# Side-chain substitutions in a minibinder against a GIY-YIG protein

The target was a bacterial protein containing a GIY-YIG domain, a fold found in many nucleases.

Target sequence: MTFTFTLHKESLKRKFAVYVVVARSSDNTKLYVGKTGDNNDGCNPLISRCGNHFSYNKMHSQIRNHLDDHEERDYIYVFDHFDDYPEDDTVRRTYIDKINEMERWLNEEIQKAIEGKKAVQLLNPFTGRGYLPKVEQEKRRTFRTANNSKKISSLVAAVVKQID

Its site spanned several helices, a strand and neighbouring loops, with a mixture of charged, polar and hydrophobic side chains. The binder was a 66-residue miniprotein with four helices.

Starting binder sequence: MTEEELYRILIDFGSVMPLSDSYYEALYRMKEGIKEAGPELAQKVLNRVKKESEELYKYVMEGLKK

All structures were computer models, and the effects on binding were predicted from them rather than measured. Each variant was made from, and compared with, the best design so far, called the parent. Substitutions always refer to the binder.

## The surface around target Asn100 and Pro133

Glu52Pro, in helix 3, was predicted to be severely damaging. The glutamate had rested against target Pro133, whereas the variant had no reliable bound position. Proline lacks the amide hydrogen needed for helical hydrogen bonding, so it may have distorted this part of the binder.

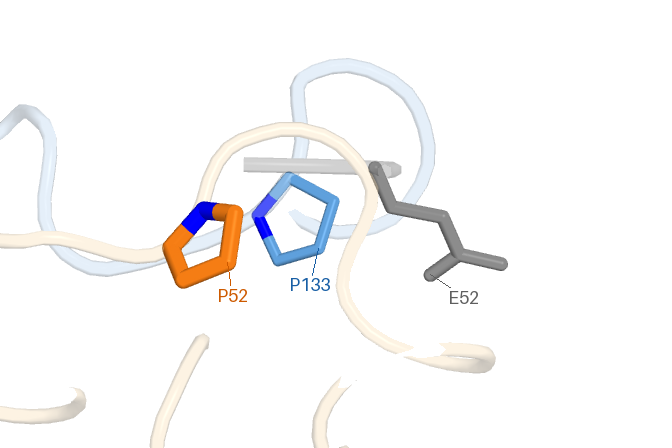
Glu52Pro overlaid on the parent's pose near target Pro133, with the old side chain gray, the new one orange and the target blue. Dashes in these pictures mark polar contacts in a single prediction; some don't hold up in repeat predictions, and the text doesn't count them.

Computed binding went down with Ser15Thr, in helix 1. Serine had packed against target Asn100 and hydrogen-bonded to Arg140, while threonine lay against target Leu132 instead. Its extra methyl group may have disturbed the polar fit, outweighing new contacts made by binder Asp21 and Glu25.

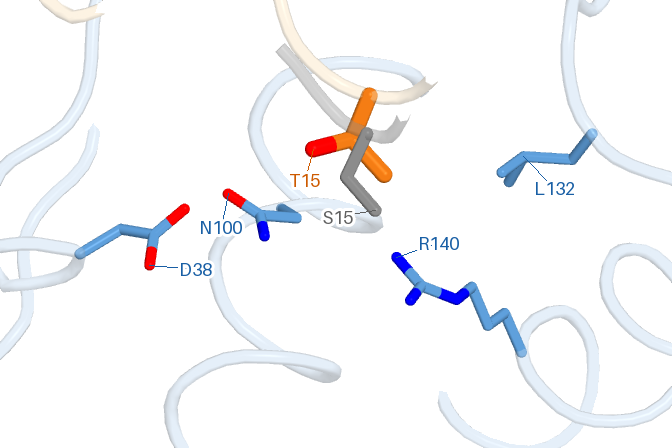
Ser15Thr with target Asp38, Asn100, Leu132 and Arg140.

Arg8Trp/Ser15Tyr/Asp21Ser was a far poorer predicted binder and could not be placed with confidence. Besides replacing Ser15, it removed the arginine that formed a salt bridge with target Glu136 and the helix 2 aspartate that hydrogen-bonded to target Tyr32, His53 and Gln62. Either added bulk or lost polar contacts could have been responsible.

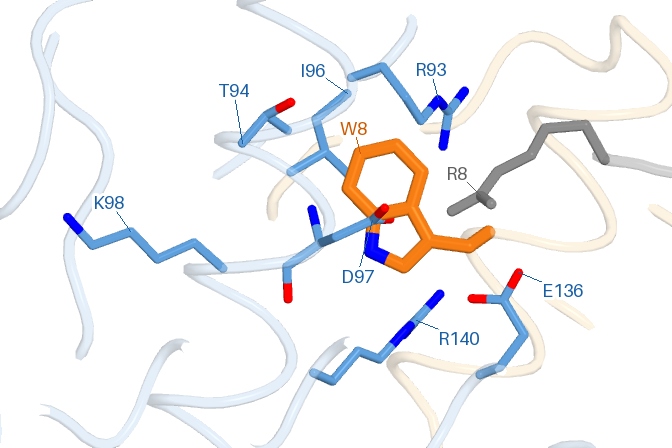
Arg8Trp overlaid on the parent's pose, with target Arg93, Asp97, Glu136 and Arg140.

Ile11Tyr/Ser22Glu/Leu56Ser was predicted to weaken binding greatly. In the parent, Ile11 of helix 1 and Leu56 of helix 4 both leaned on target Pro133, and binder Ser22 hydrogen-bonded to target Arg49. No dependable complex emerged. Disrupted hydrophobic packing was a plausible cause, though the substitutions were not separated.

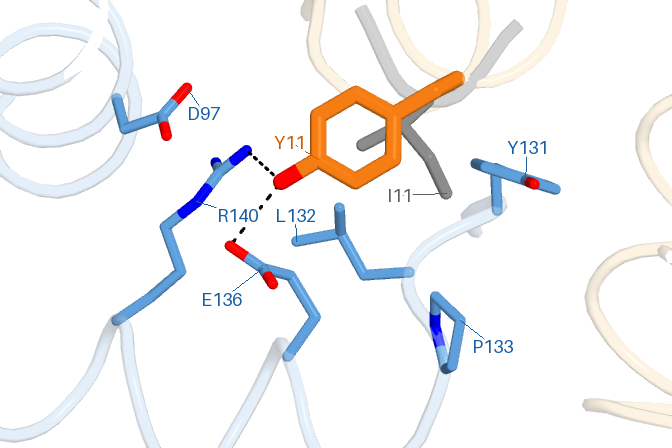
Ile11Tyr with target Tyr131, Leu132, Pro133 and Glu136.

With Ser15Ile, computed binding fell steeply. The binder's placement became uncertain, leaving no new contacts to interpret. Like threonine, isoleucine branches next to the backbone, but it also lacks a hydroxyl, which probably made it less suited still to target Asn100 and Arg140.

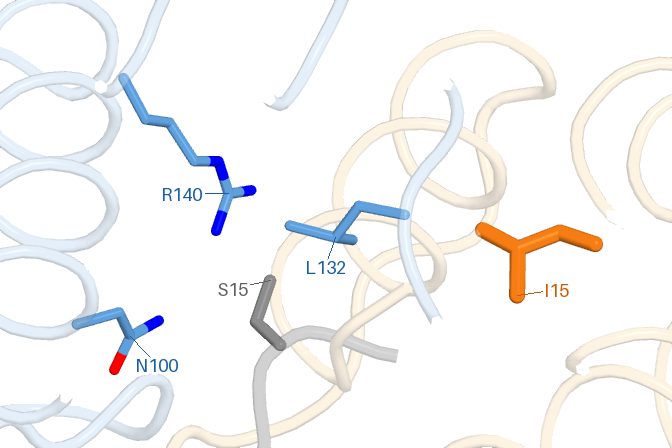
Ser15Ile overlaid on the parent's pose, with target Asn100, Leu132 and Arg140.

Asp12Glu, in helix 1, gave a poorer predicted binder. Aspartate had formed a salt bridge with target Arg93, but glutamate only grazed that residue and Asn39. Since the charge was unchanged, the extra methylene probably put the carboxylate out of position.

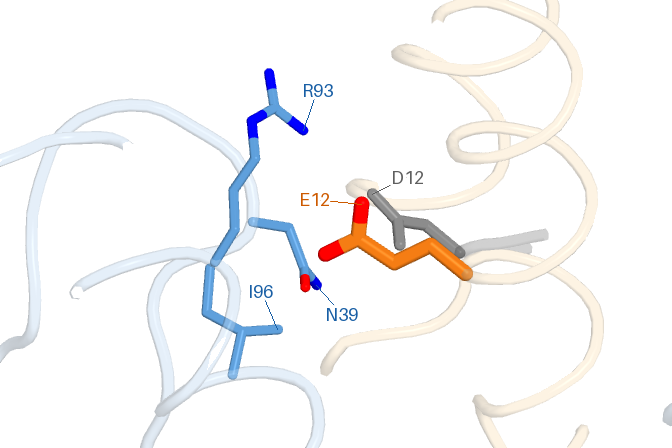
Asp12Glu with target Asn39, Arg93 and Ile96.

## Helix 2 and the neighbouring contacts

Ser20Asp, in the loop before helix 2, was predicted to be tolerated, without a gain. Where serine had made only glancing contact, aspartate formed a salt bridge with target Lys35 and a backbone hydrogen bond to target Gln62. It also approached target Glu103, whose repulsion may have cancelled the benefit. The parent was kept.

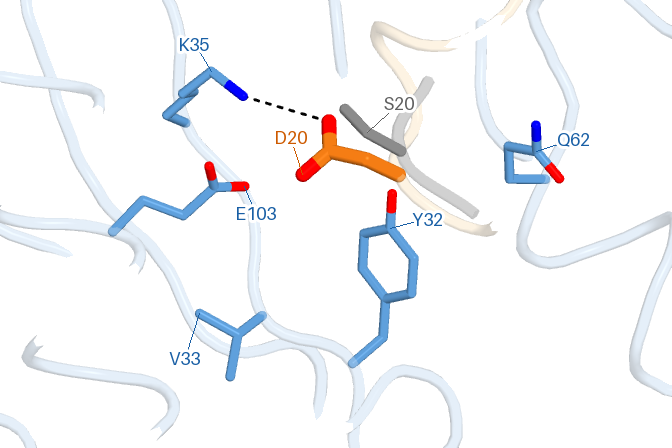
Ser20Asp with target Tyr32, Lys35, Gln62 and Glu103.

For Tyr24Glu/Arg48Lys/Ser53Ala, the prediction was much weaker binding. Binder Tyr24 had touched target Met59 and binder Ser53 had touched target Pro133, while Arg48 in helix 3 had no consistent partner. The variant lacked a trustworthy binding arrangement, so contacts could not identify the harmful substitution.

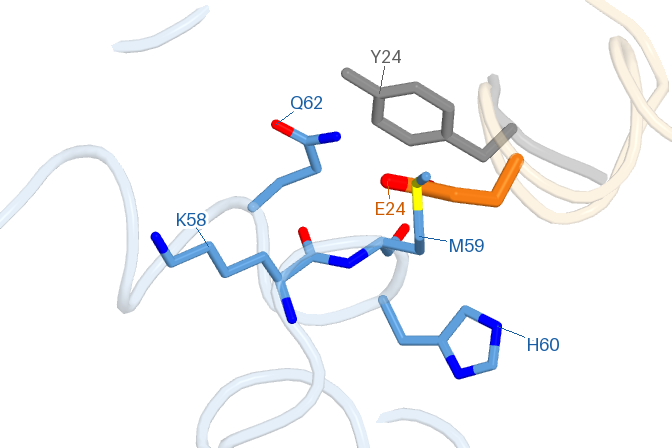
Tyr24Glu overlaid on the parent's pose, with target Lys58, Met59, His60 and Gln62.

Gly14Met/Arg29Ser/Glu55His left computed binding about level and was not adopted. Methionine only skimmed target Tyr131, Leu132 and Pro133, serine lost the arginine's hydrogen bond to target Asn40, and histidine loosened the contact with target Gly130. Those losses were either minor or offset, perhaps by new packing of binder Leu56 against target Leu132.

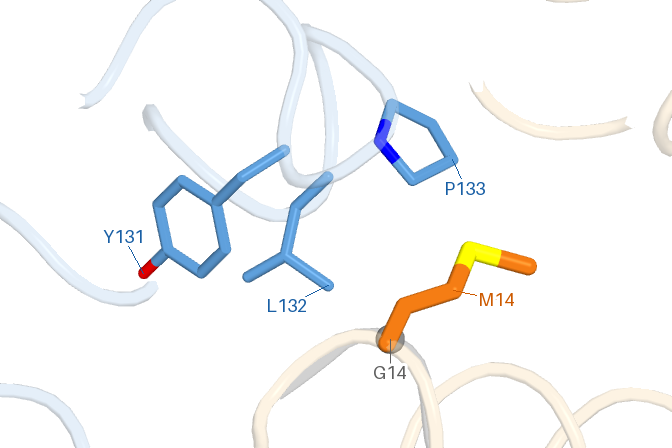
Gly14Met with target Tyr131, Leu132 and Pro133.

Ser15Asp was predicted to be neutral, so the parent stayed. Aspartate hydrogen-bonded to target Asn100 and formed salt bridges with target Arg104 and Arg140, but also sat near target Asp97. That repulsion, together with the cost of stripping water from a charge, may have balanced the attractions.

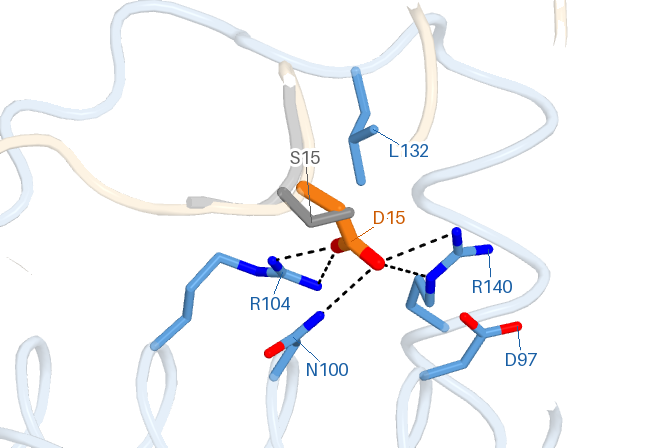
Ser15Asp with target Asp97, Asn100, Arg104, Leu132 and Arg140.

Computed binding hardly moved with Tyr24Met/Glu55His/Tyr59Glu, which was set aside. Methionine preserved the packing against target Met59. In helix 4, positions 56 and 59 lost their hold on target Tyr131 while His55 took up contact with it. New hydrogen bonds from binder Glu25 and Ser53 to the target backbone may also have compensated.

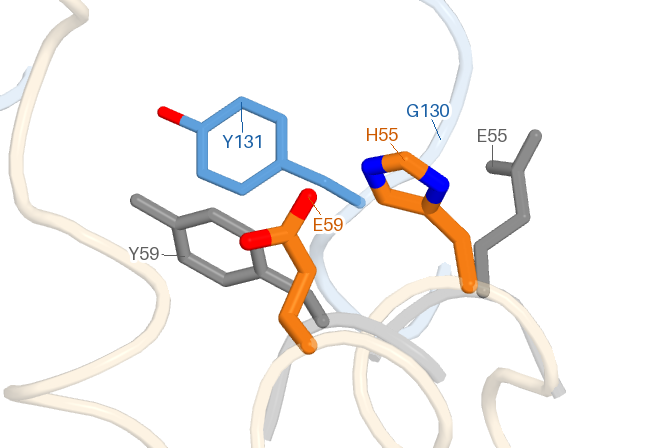
Glu55His and Tyr59Glu with target Gly130 and Tyr131.

## Helices 1 and 2 and their connecting loop

Tyr24Gly was predicted to be tolerated but offered no advantage and was not retained. Packing against target Met59 disappeared, as did the contact between binder Glu55 and target Gly130. The aromatic ring therefore seemed dispensable in this parent.

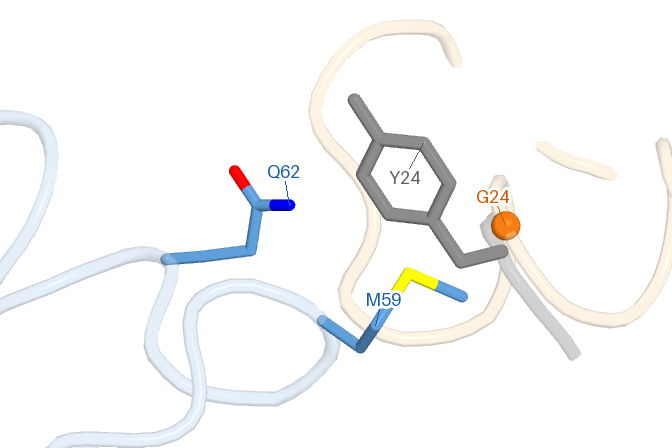
Tyr24Gly with target Met59 and Gln62.

Met17Ile, in the loop after helix 1, was predicted to strengthen binding, and this variant became the parent. Methionine had packed against target Phe126, and isoleucine also reached target Glu103, Asn107 and Asn124. The compact, less flexible side chain probably fitted this surface more snugly. Nearby, binder Ser15 switched its hydrogen bond from target Arg140 to Asn100.

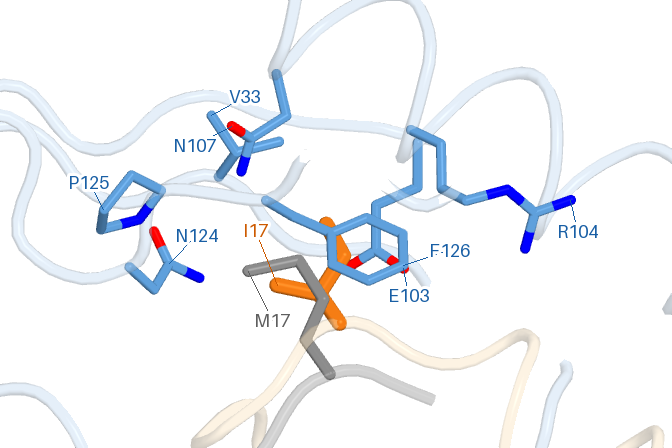
Met17Ile with target Glu103, Arg104, Asn107, Asn124 and Phe126.

Ser15Asp/Val16Ser/Ser22Gly was a far better predicted binder, and all three substitutions were carried forward. Aspartate kept the hydrogen bond to target Asn100 and added salt bridges with target Arg104 and Arg140. Neither Ser16 nor Gly22 engaged the target steadily, although valine had brushed it and the old Ser22 had hydrogen-bonded to target Asp38. Elsewhere, binder Gly14 gained a backbone-to-backbone hydrogen bond with target Tyr131, and binder Leu19 and Ser20 engaged target Asn124.

Ser15Asp alone had been neutral in the starting design, so it could not take sole credit. Ile17 or the smaller residues at positions 16 and 22 may have let the loop settle in a way that made its salt bridges worthwhile.

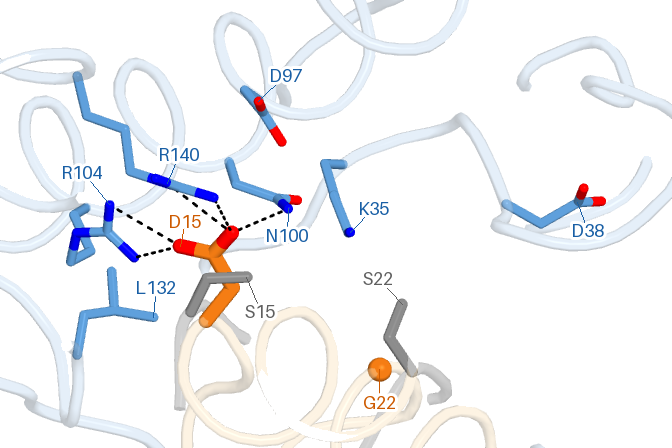
Ser15Asp and Ser22Gly with target Asp38, Asp97, Asn100, Arg104 and Arg140.

Tyr7Glu/Arg8Glu/Glu55Leu sent computed binding sharply down. Position 7 lost a faint contact with target Pro133, position 8 traded its salt bridge to target Glu136 for one to Arg93, and leucine packed against target Gly130 and Tyr131. These exchanges looked reasonable locally. However, the bond between binder Gly14 and target Tyr131 vanished, along with some packing by binder Asp15 and Ile17, suggesting that the cost lay there.

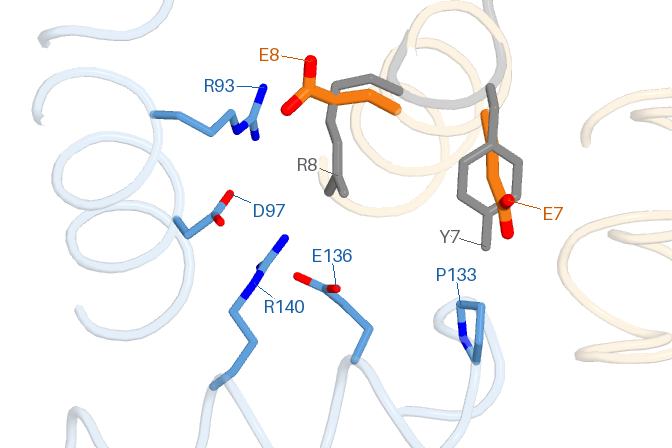
Arg8Glu and Tyr7Glu with target Arg93, Asp97, Pro133, Glu136 and Arg140.

## Around target Tyr131, Gln62 and Phe126

Tyr59Ile, in helix 4, was predicted to be highly damaging. Isoleucine still touched target Tyr131, but binder Gly14 lost its bond to that residue and binder Asp21 lost its bond to target His53. The ring may have supported the arrangement particular to this parent, since an earlier combination had replaced it at no net cost.

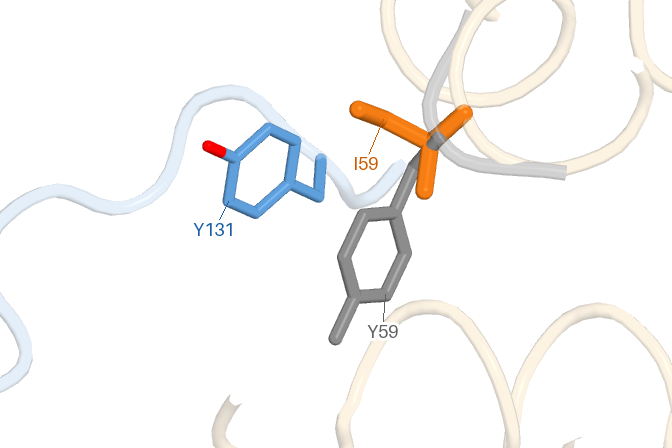
Tyr59Ile with target Tyr131.

A large drop in computed binding followed Tyr24Glu. In this parent the tyrosine lay against target Gln62, whereas glutamate scarcely reached Gln62 or Met59. Binder Gly14 again lost its backbone bond, and binder Pro18 left target Phe126. Glycine and methionine had been tolerated here earlier, so the harm may have come from the negative charge or from a greater reliance on the ring in this parent.

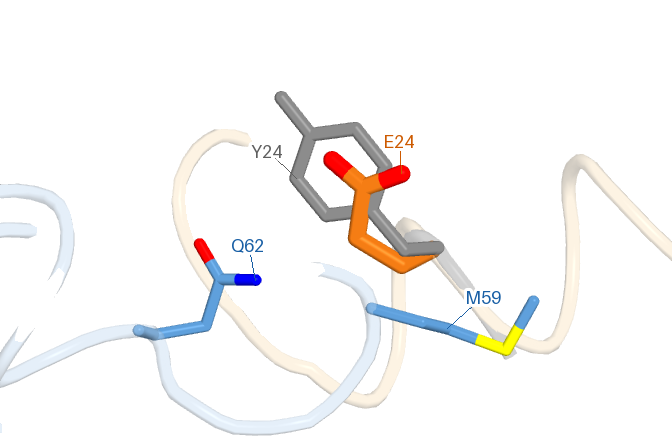
Tyr24Glu with target Met59 and Gln62.

The reversion Ile17Met was predicted to weaken binding markedly. Methionine kept contact with target Glu103 and Phe126 but exchanged Arg104 for Asn107, while binder Asp15 stopped packing against target Arg140. These modest shifts did not fully explain the size of the loss, but isoleucine had now been favored over methionine in two backgrounds.

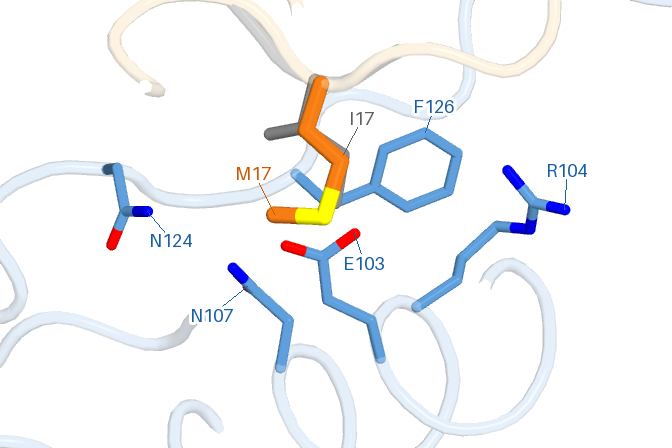
Ile17Met with target Glu103, Arg104, Asn107, Asn124 and Phe126.

Leu56Phe, in helix 4, produced a poorer predicted binder. Phenylalanine retained leucine's contacts with target Tyr131 and Pro133 and added Leu132, but binder Ile17 lost its packing against target Arg104. The larger side chain may have gained local contact at the expense of the fit nearby.

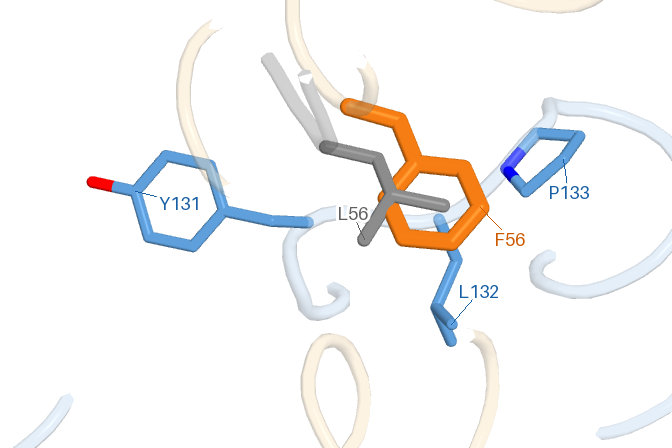
Leu56Phe with target Tyr131, Leu132 and Pro133.

## The interface as a whole

The best design carried Ser15Asp/Val16Ser/Met17Ile/Ser22Gly. It was a far better predicted binder than the starting design, and its interface was modelled with confidence.

Final binder sequence: MTEEELYRILIDFGDSIPLSDGYYEALYRMKEGIKEAGPELAQKVLNRVKKESEELYKYVMEGLKK

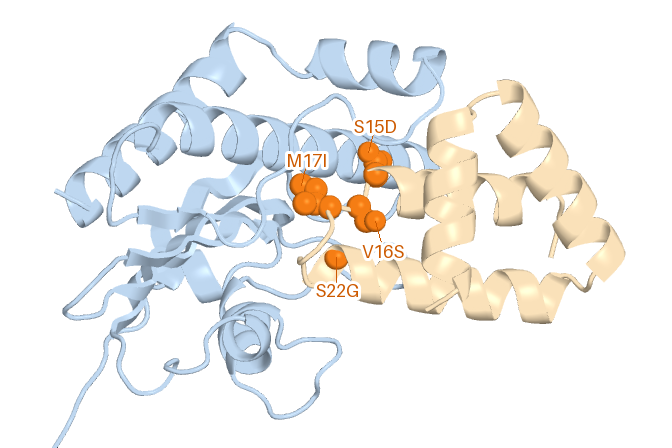
The final complex, with the target pale blue, the binder pale orange and side chains that differ from the start as orange spheres.

The predictions favored a close fit at the end of binder helix 1 and the following loop. Isoleucine at position 17, against target Glu103, Arg104 and Phe126, had the clearest individual support. Position 15 suited a small polar residue, with aspartate bridging target Arg104 and Arg140 in the best design, although its predicted benefit appeared only alongside Ser16, Ile17 and Gly22. The backbone bond from binder Gly14 to target Tyr131 accompanied that gain and disappeared in several poorer variants.

Around this centre, the models favored the short Asp12 facing target Arg93, the aliphatic Leu56 against target Tyr131 and Pro133, and, in the final background, tyrosines at positions 24 and 59 against target Gln62 and Tyr131. Binder Arg8, Ile11 and Asp21 supplied a salt bridge, hydrophobic packing and hydrogen bonds respectively, but were changed only in combinations, leaving their individual importance uncertain.

The predictions argued against proline at binder position 52, threonine or isoleucine at 15, glutamate at 12 or 24, methionine at 17, phenylalanine at 56 and isoleucine at 59. An added salt bridge or a larger hydrophobic side chain did not by itself ensure better computed binding, which appeared to depend on how the surrounding interface accommodated it.